A nanobody on the helical surface of a mycobacterial antitoxin subunit

The surface covered by the binder in this study was largely helical, with acidic side chains set among nonpolar and amide ones. It lay in the C-terminal half of the target, the antitoxin subunit of a toxin-antitoxin system from Mycobacterium sp.

Target sequence: MTRSAQDRLTDIQSAIARVYGYRPSLQGEHSEMAVSAILREIGIIGEAVNALPESVIAKRPEIAWRQIAAMRNFLIHEYFNINEAVVEDVIANDLDPLSVAINALLDLS

Starting nanobody (VHH): QVQLQESGGGLVQAGGSLRLSCAASGSVLSFYRMTWYRQAPGKQREWVATMISNGTTNYASSVEGRFTLSRDNAKNTVYLQMNSLKPEDTAVYYCNLRDDLRLYWGQGTQVTVSS

Predicted starting complex, target first:
């Protein structure tokens, strides 16, 4: 695996970790700020995924790489009200599986 | 254009069961992702359960073990089997279908669980 690919995988890992760090703030008075911060991280994840070589993403074909890369723009354009429910869906169904895959890819280095 | 129709809601006593259906109309060959949300009066919308295109399912902790997703691709329909219903499950249930970068929403079906 190239150093550039390792850097992109590490960027994704760090961004997911920041999403997990913001998640408790989805409850309470700062929920709008937490949603905005998570959307920013989803954008960072998307940019890093776009920079990954095909040889790397092909090792984890169970991940919807193209959809994850487009996730921020998708959420902004298609959801009328991005809130806690949408964020929980994305974490459970996109980010949790992605985290497992990213960690596995980094362990192969 | 794809439209979604929920059905199967109703009034049921606590401990009972209901099966909700979300049928897609129009030309949809496969689903990428199907999600159920619910909204109780005066509360924010809550994520309930999601099935992605490979059949993997995930559930909110409040319903895990009680609710089960399934689908019939030939009918473009996803089902939510709701068992061991509780009064706090009372809500309007909405299905949402996502294919690639497009979303489709249903109009909702009422589920009322009496104590």
């Amino acid at each position: 695996m190239t150093r550039s690919a390792q850097d992109r995988l590490t960027d994704i890992q760090s961004a997911i970790a920041r999403v997990y760090g913001y998640r408790p703030s989805l409850q309470g008075e700062h929920s709008e700020m937490a949603v905005s911060a998570i959307l920013r991280e989803i954008g960072i994840i998307g940019e890093a995924v776009n920079a990954l070589p095909e040889s790397v993403i092909a090792k984890r074909p169970e991940i919807a790489w193209r959809q994850i890369a487009a996730m921020r723009n998708f959420l902004i354009h298609e959801y009328f009200n991005i809130n806690e429910a949408v964020v929980e869906d994305v974490i459970a169904n996109d980010l949790d599986p992605l985290s497992v895959a990213i960690n596995a890819l980094l362990d192969l280095s | 254009q794809v439209q979604l129709q929920e059905s199967g809601g109703g009034l049921v006593q606590a401990g009972g069961s209901l099966r909700l259906s979300c049928a897609a109309s129009g030309s949809v060959l496969s689903f990428y992702r199907m999600t159920w949300y619910r909204q109780a009066p005066g509360k924010q919308r809550e994520w309930v359960a999601t099935m992605i295109s490979n059949g993997t399912t995930n559930y909110a902790s409040s319903v895990e073990g009680r609710f089960t997703l399934s689908r019939d691709n030939a009918k473009n329909t996803v089902y939510l089997q709701m068992n061991s219903l509780k009064p706090e499950d009372t809500a309007v249930y909405y299905c949402n279908l996502r294919d690639d970068l497009r979303l489709y929403w249903g109009q909702g079906t009422q589920v009322t669980v009496s104590s």

All structures and outcomes were computed predictions, not laboratory measurements. Residues are numbered sequentially along each chain, without an antibody numbering scheme.

In the starting model, binder R33 formed salt bridges with target D89 and D94. Binder T35, Y37 and T50 hydrogen-bonded to that same D89, and binder T50 and N58 to target N93. From the binder's CDR3 loop, R98 rested against target F74, and L103 against target E78 and Y79. Each trial made one mutation in the best binder so far, called the parent, and was judged against it.

Trial 1. The CDR3 mutation R98W was predicted to strengthen binding and was carried forward. Arginine had packed only against target F74, whereas tryptophan also reached M71, L75, V86 and V90. These target side chains formed a hydrophobic patch, which probably suited a broad indole ring better than a flexible, charged chain. The binder's framework gained contacts too, Q44 with target L26 and E84, and W105 with target N81.

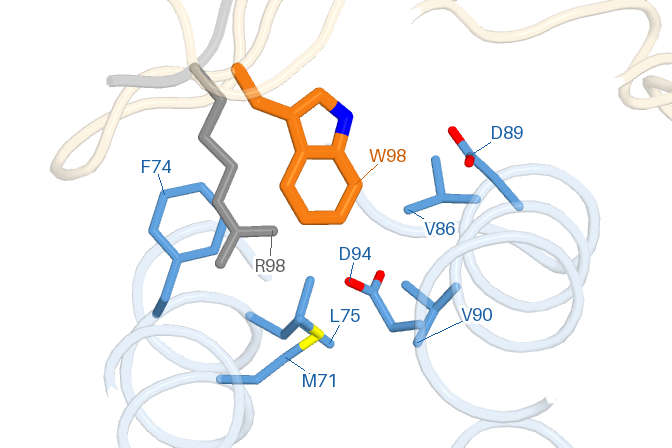
R98W, with the old side chain in gray, the new one in orange, and target residues including M71, F74, L75, V86 and V90 in blue. Each close-up shows one of several predicted models, with close polar atoms joined by dashes; the text goes by what most predictions agree on, which may be fewer bonds.

Trial 2. N58F, in CDR2, gave a far poorer predicted binder. The parent's asparagine had hydrogen-bonded to the backbone of target A92, and the mutant could not be placed reliably on the target. A phenyl ring cannot supply that bond and needs more room, so either lost bonding or crowding may have been responsible.

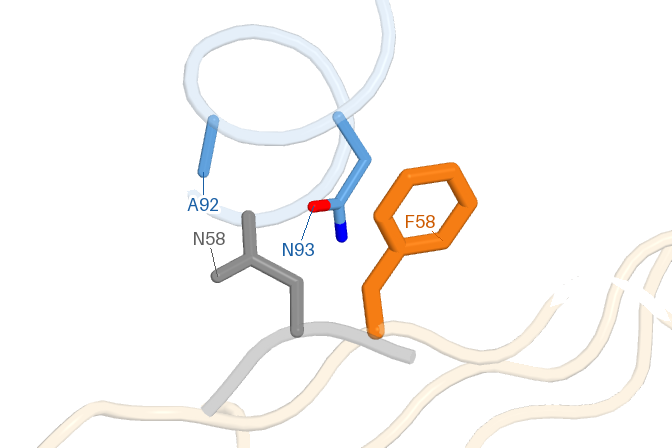
N58F beside target A92 and N93.

Trial 3. W98I was computed to be unfavorable. Tryptophan had spanned the target's hydrophobic patch from M71 to V90, but isoleucine yielded no dependable model of the complex. Nonpolar character alone was apparently insufficient here, perhaps because a short, branched side chain could not cover the same area.

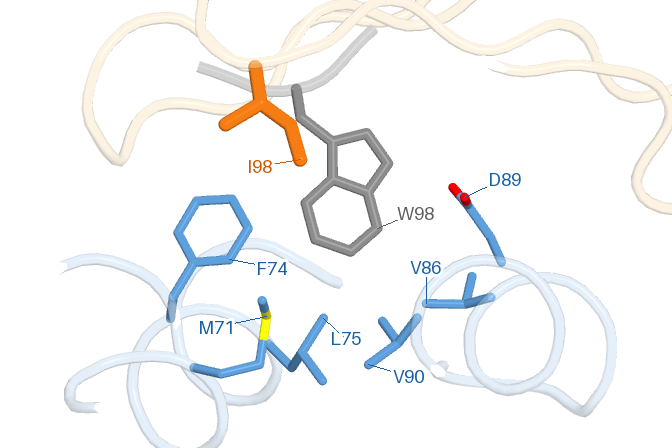
W98I among target M71, F74, L75, V86, D89 and V90.

Trial 4. R102T, in CDR3, was predicted to be tolerated, with essentially no change, and was not adopted. Arginine had only grazed target F74 and E78, and threonine grazed F74 alone. Contacts elsewhere were both gained and lost, and the positive charge at this peripheral position seemed to contribute little.

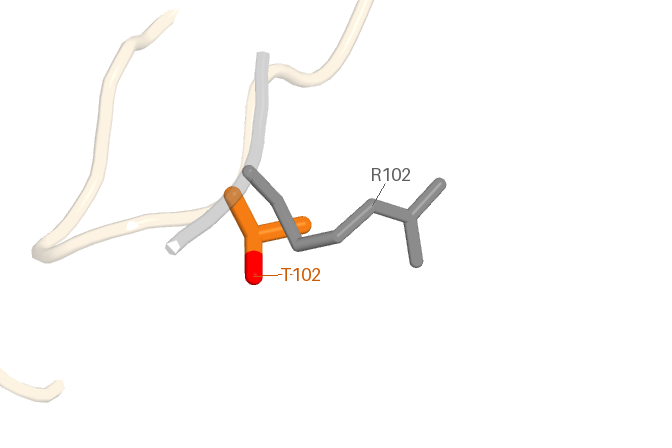
R102T, with the old binder laid onto the new pose and no target residue near enough to draw.

Trial 5. W98Y was expected to hurt binding severely. The tryptophan's extensive packing gave way to a complex whose arrangement was uncertain. Although tyrosine is aromatic, its smaller ring and polar hydroxyl may have been a poor match for the target's nonpolar patch.

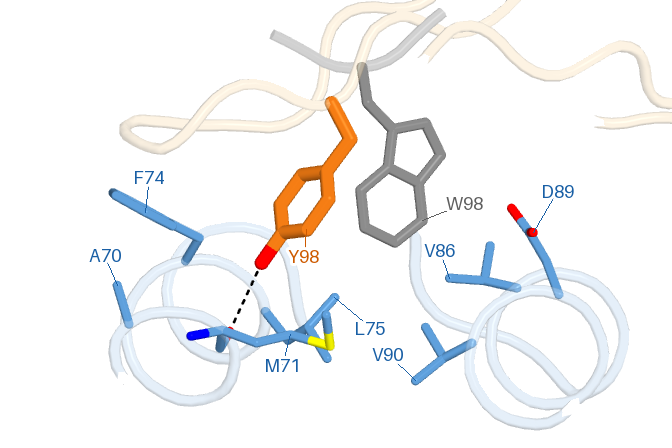
W98Y with nearby target residues, including A70, M71, F74, L75 and V86.

Trial 6. D99A, in CDR3, produced a better predicted binder, which became the parent. Both side chains made only marginal contact with target F74, but binder L101 now packed against that ring, while binder Q44 lost its hydrogen bond to the target's L26 backbone. The benefit may have been indirect, with removal of a charge letting the loop settle against a nonpolar surface.

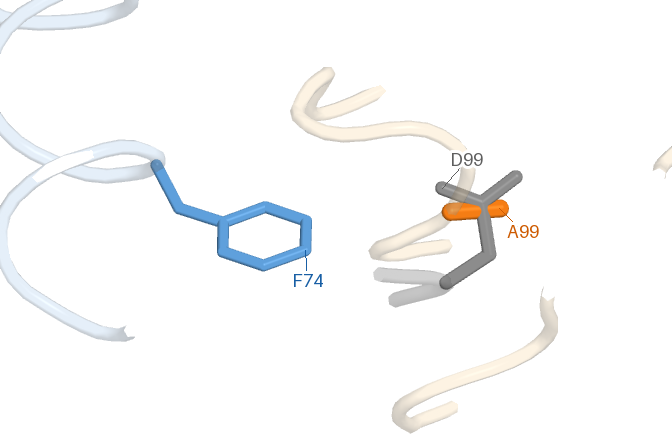
D99A next to target F74.

Trial 7. L103I, farther along CDR3, was computed to be favorable and was retained. Leucine had lain against target F74 and E78. Isoleucine kept those contacts, added target N81 and I82, and formed backbone hydrogen bonds with E78 and N81. Since the two side chains are isomers, shape was the likely cause: branching nearer the backbone may have positioned the loop more suitably. Binder W98 also exchanged its contact with target V90 for one with I82.

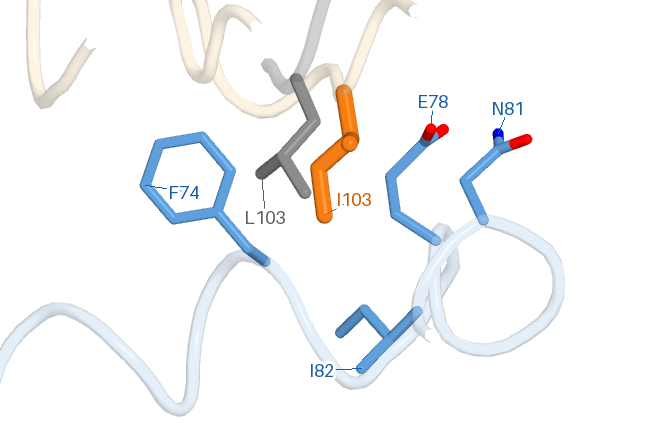
L103I with target F74, E78, N81 and I82.

Trial 8. The CDR3 mutation L101D was predicted to weaken binding. Leucine had packed against target N73 and F74, whereas aspartate merely brushed these residues and H77. A short carboxylate side chain prefers to stay hydrated, and probably made a poor cover for the target's aromatic ring.

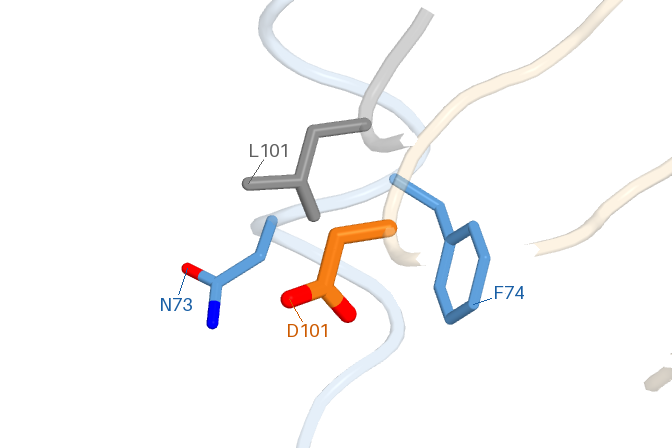
L101D beside target N73 and F74.

Trial 9. With I52Q, in CDR2, the design became a poorer predicted binder. Isoleucine had leaned on target Q67, while glutamine instead hydrogen-bonded to the backbone of target N93. Binder W98 also lost its contact with target I82. The new bond apparently did not repay the lost packing, perhaps because an amide must give up bonds to water to form it.

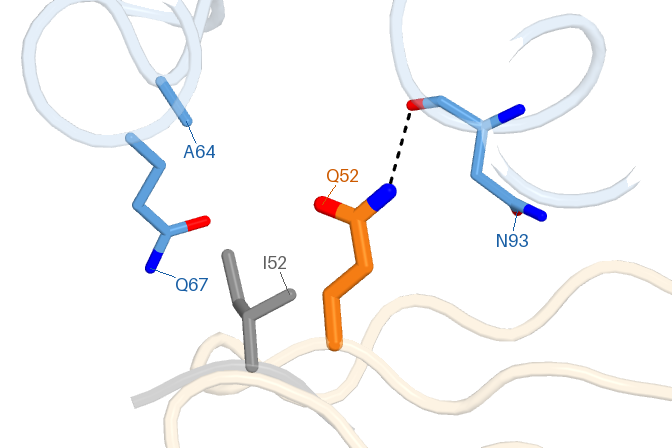
I52Q with target A64, Q67 and N93.

Trial 10. W98S was predicted to be highly damaging. In this parent the tryptophan lay against target M71, F74 and I82, and with serine no trustworthy binding arrangement emerged. So small and polar a residue would presumably have left the hydrophobic patch uncovered.

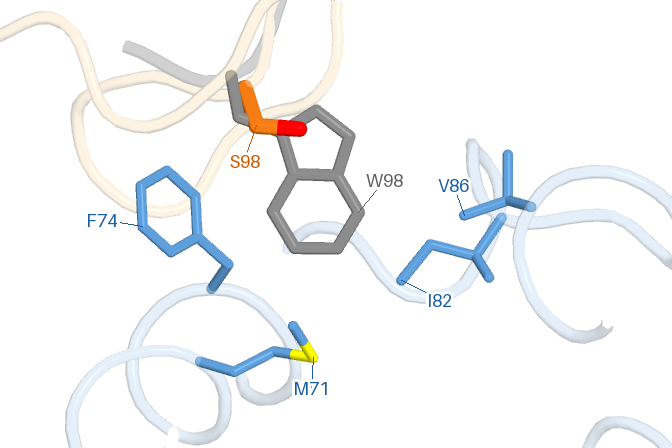
W98S, with the variant laid onto the parent's pose, near target M71, F74, I82 and V86.

Trial 11. I103E was computed to be strongly unfavorable. Glutamate still touched target F74, but lost the isoleucine's packing against target E78, N81 and I82, along with the backbone hydrogen bonds. Its negative charge lay close to that of E78, and the binder shifted on the target. Repulsion between the carboxylates probably compounded the loss of fit.

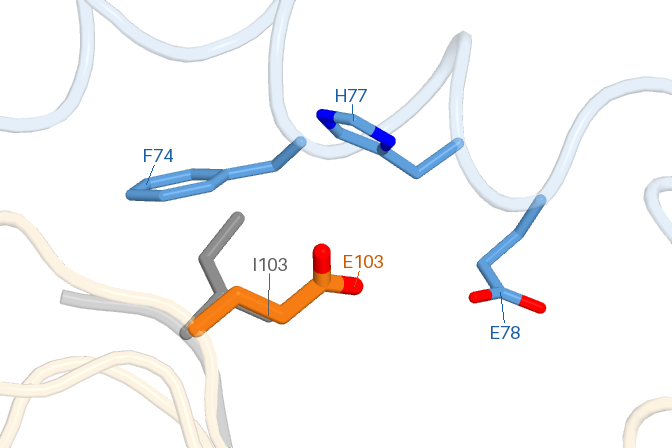
I103E, with the old binder laid onto the new pose, near target F74, H77 and E78.

Trial 12. N96Y, at the base of CDR3, was predicted to be advantageous, and the mutant became the parent. Asparagine had scarcely reached target V86. Tyrosine packed against it and hydrogen-bonded to target D89, its ring and hydroxyl seemingly well suited to a spot where nonpolar and acidic surfaces met. Among other changes, binder Y32 traded a hydrogen bond to the target's Q67 backbone for one to D94, and binder Y37 lost its contact with target V86.

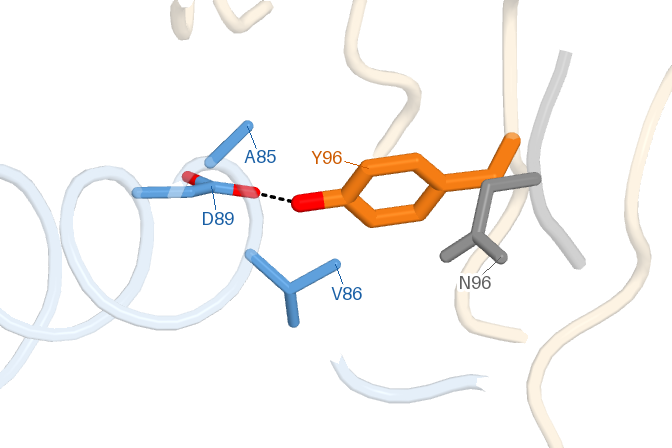
N96Y beside target A85, V86 and D89.

Trial 13. L29S, in CDR1, was predicted to weaken binding greatly. Neither residue touched the target consistently, so direct contacts did not explain the result. Leucine may have supported the binder's own loop structure. Elsewhere, binder Q44 lost its hydrogen bonds to the backbone of target L26 and G28.

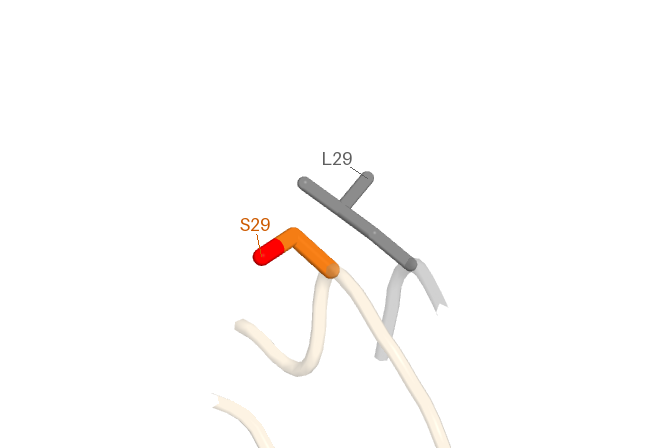
L29S, with no target residue close enough to be drawn.

Trial 14. I52Q, repeated in the parent that now carried Y96, was computed to be roughly neutral and was not kept. Both isoleucine and glutamine only skimmed target N93. Isoleucine no longer had packing against target Q67 to lose, which may explain why the same mutation had been more costly in trial 9.

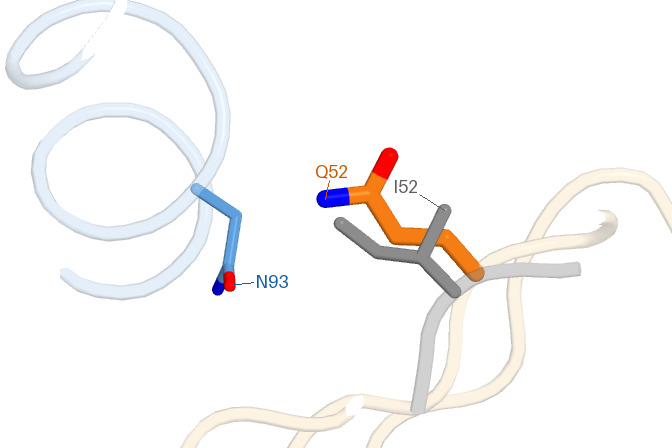
I52Q next to target N93.

Trial 15. Y96T made a much poorer predicted binder. Threonine had no consistent contact with the target, forfeiting the tyrosine's packing against V86 and its hydrogen bond to D89. Binder Y37 took up contacts with both target residues, evidently without making good the loss. Threonine was probably too short to bridge the gap.

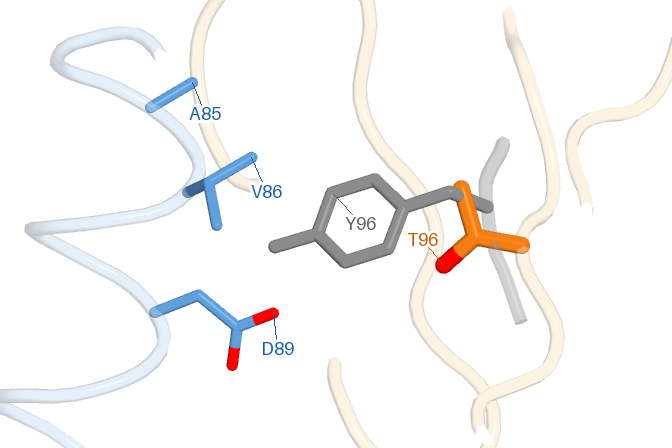
Y96T with target A85, V86 and D89.

Trial 16. The reversion I103L was expected to hurt binding badly. Isoleucine had packed against target F74 and E78, but leucine retained only E78, and binder Q44 lost its contacts with target L26, Q27 and G28. Together with trial 7, this suggested that the position of a single branch affected how the wider interface was seated.

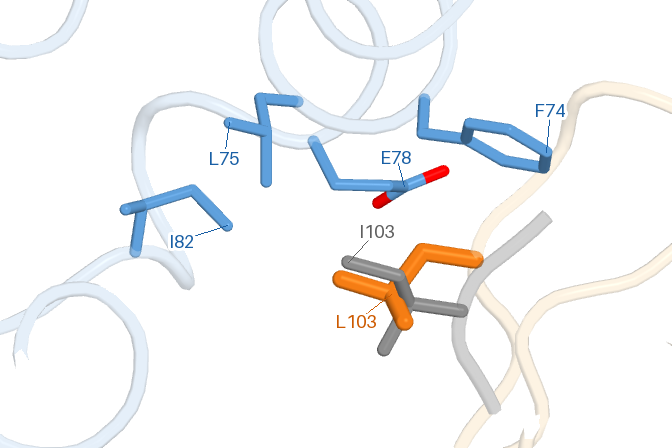
I103L among target F74, L75, E78 and I82.

Trial 17. W98Y, retried in the current parent, was again computed to be very unfavorable. This time the mutant's contacts could be read: where tryptophan had covered target M71, F74 and V90, tyrosine packed against F74 alone. That supported the inference that a single ring was too small for the patch.

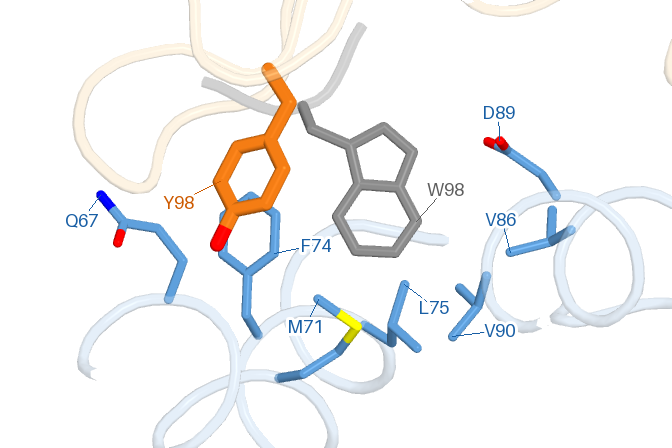
W98Y with surrounding target residues, including Q67, M71, F74, V86 and V90.

Trial 18. W98R, which restored the starting residue, was predicted to be severely damaging. The tryptophan had contacted target M71, F74 and V90, whereas the arginine mutant had no well-defined position on the target. The other retained mutations apparently could not compensate for the missing indole.

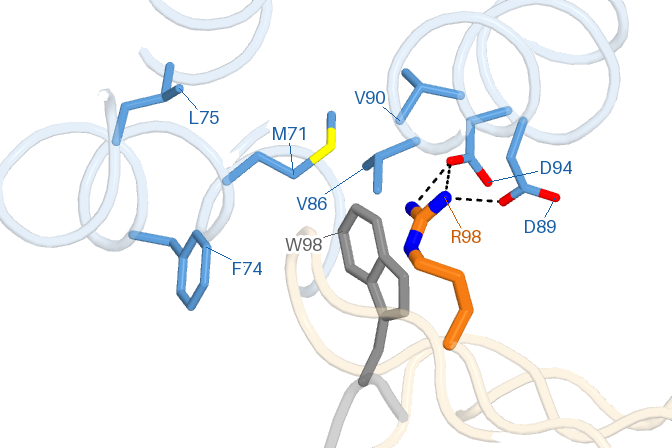
W98R with target residues including M71, F74, D89, V90 and D94.

The best design overall was the one made in trial 12, which combined R98W, D99A, L103I and N96Y, all in CDR3. It was a far better predicted binder than the starting nanobody, and its interface was modelled with confidence.

Final sequence: QVQLQESGGGLVQAGGSLRLSCAASGSVLSFYRMTWYRQAPGKQREWVATMISNGTTNYASSVEGRFTLSRDNAKNTVYLQMNSLKPEDTAVYYCYLWADLRIYWGQGTQVTVSS

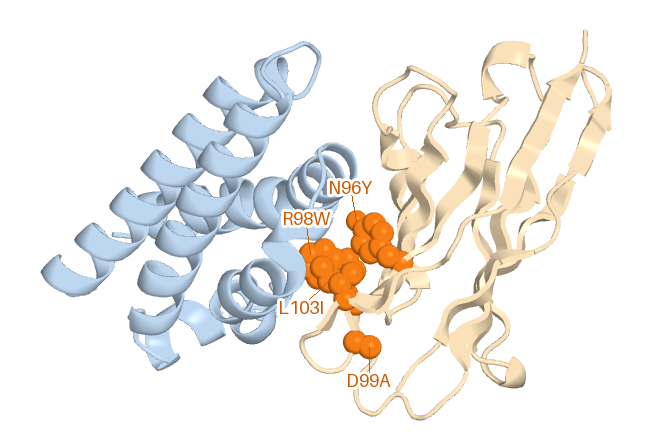
The whole final complex, with the target in pale blue, the binder in pale orange, and the side chains that differ from the start as orange spheres.

For this target, the predictions favored a CDR3 shaped to cover the nonpolar surface around F74. Binder position 98 called for tryptophan, reaching target M71, F74 and V90. Position 103 favored isoleucine against target F74 and E78, and position 96 favored tyrosine, which could both pack against target V86 and bond to D89. Leucine at binder position 101 and alanine at 99 were each preferred to aspartate. Position 102 tolerated threonine, while 52 tolerated glutamine in only one of two parents.

Beside this packing, the favored design kept a polar network, with binder R33 paired with target D89 and D94, and binder Y32, T35, T50 and N58 bonding to those acids or to target N93. Framework residues Y37, Q44, R45, W47 and W105 of the binder extended the interface. Of these two groups, only N58 was tested by mutation. The predictions argued against smaller or charged residues at binder position 98, short ones at 96, phenylalanine at 58, serine in place of L29, and either leucine or glutamate at 103, where a negative charge faced the target's E78.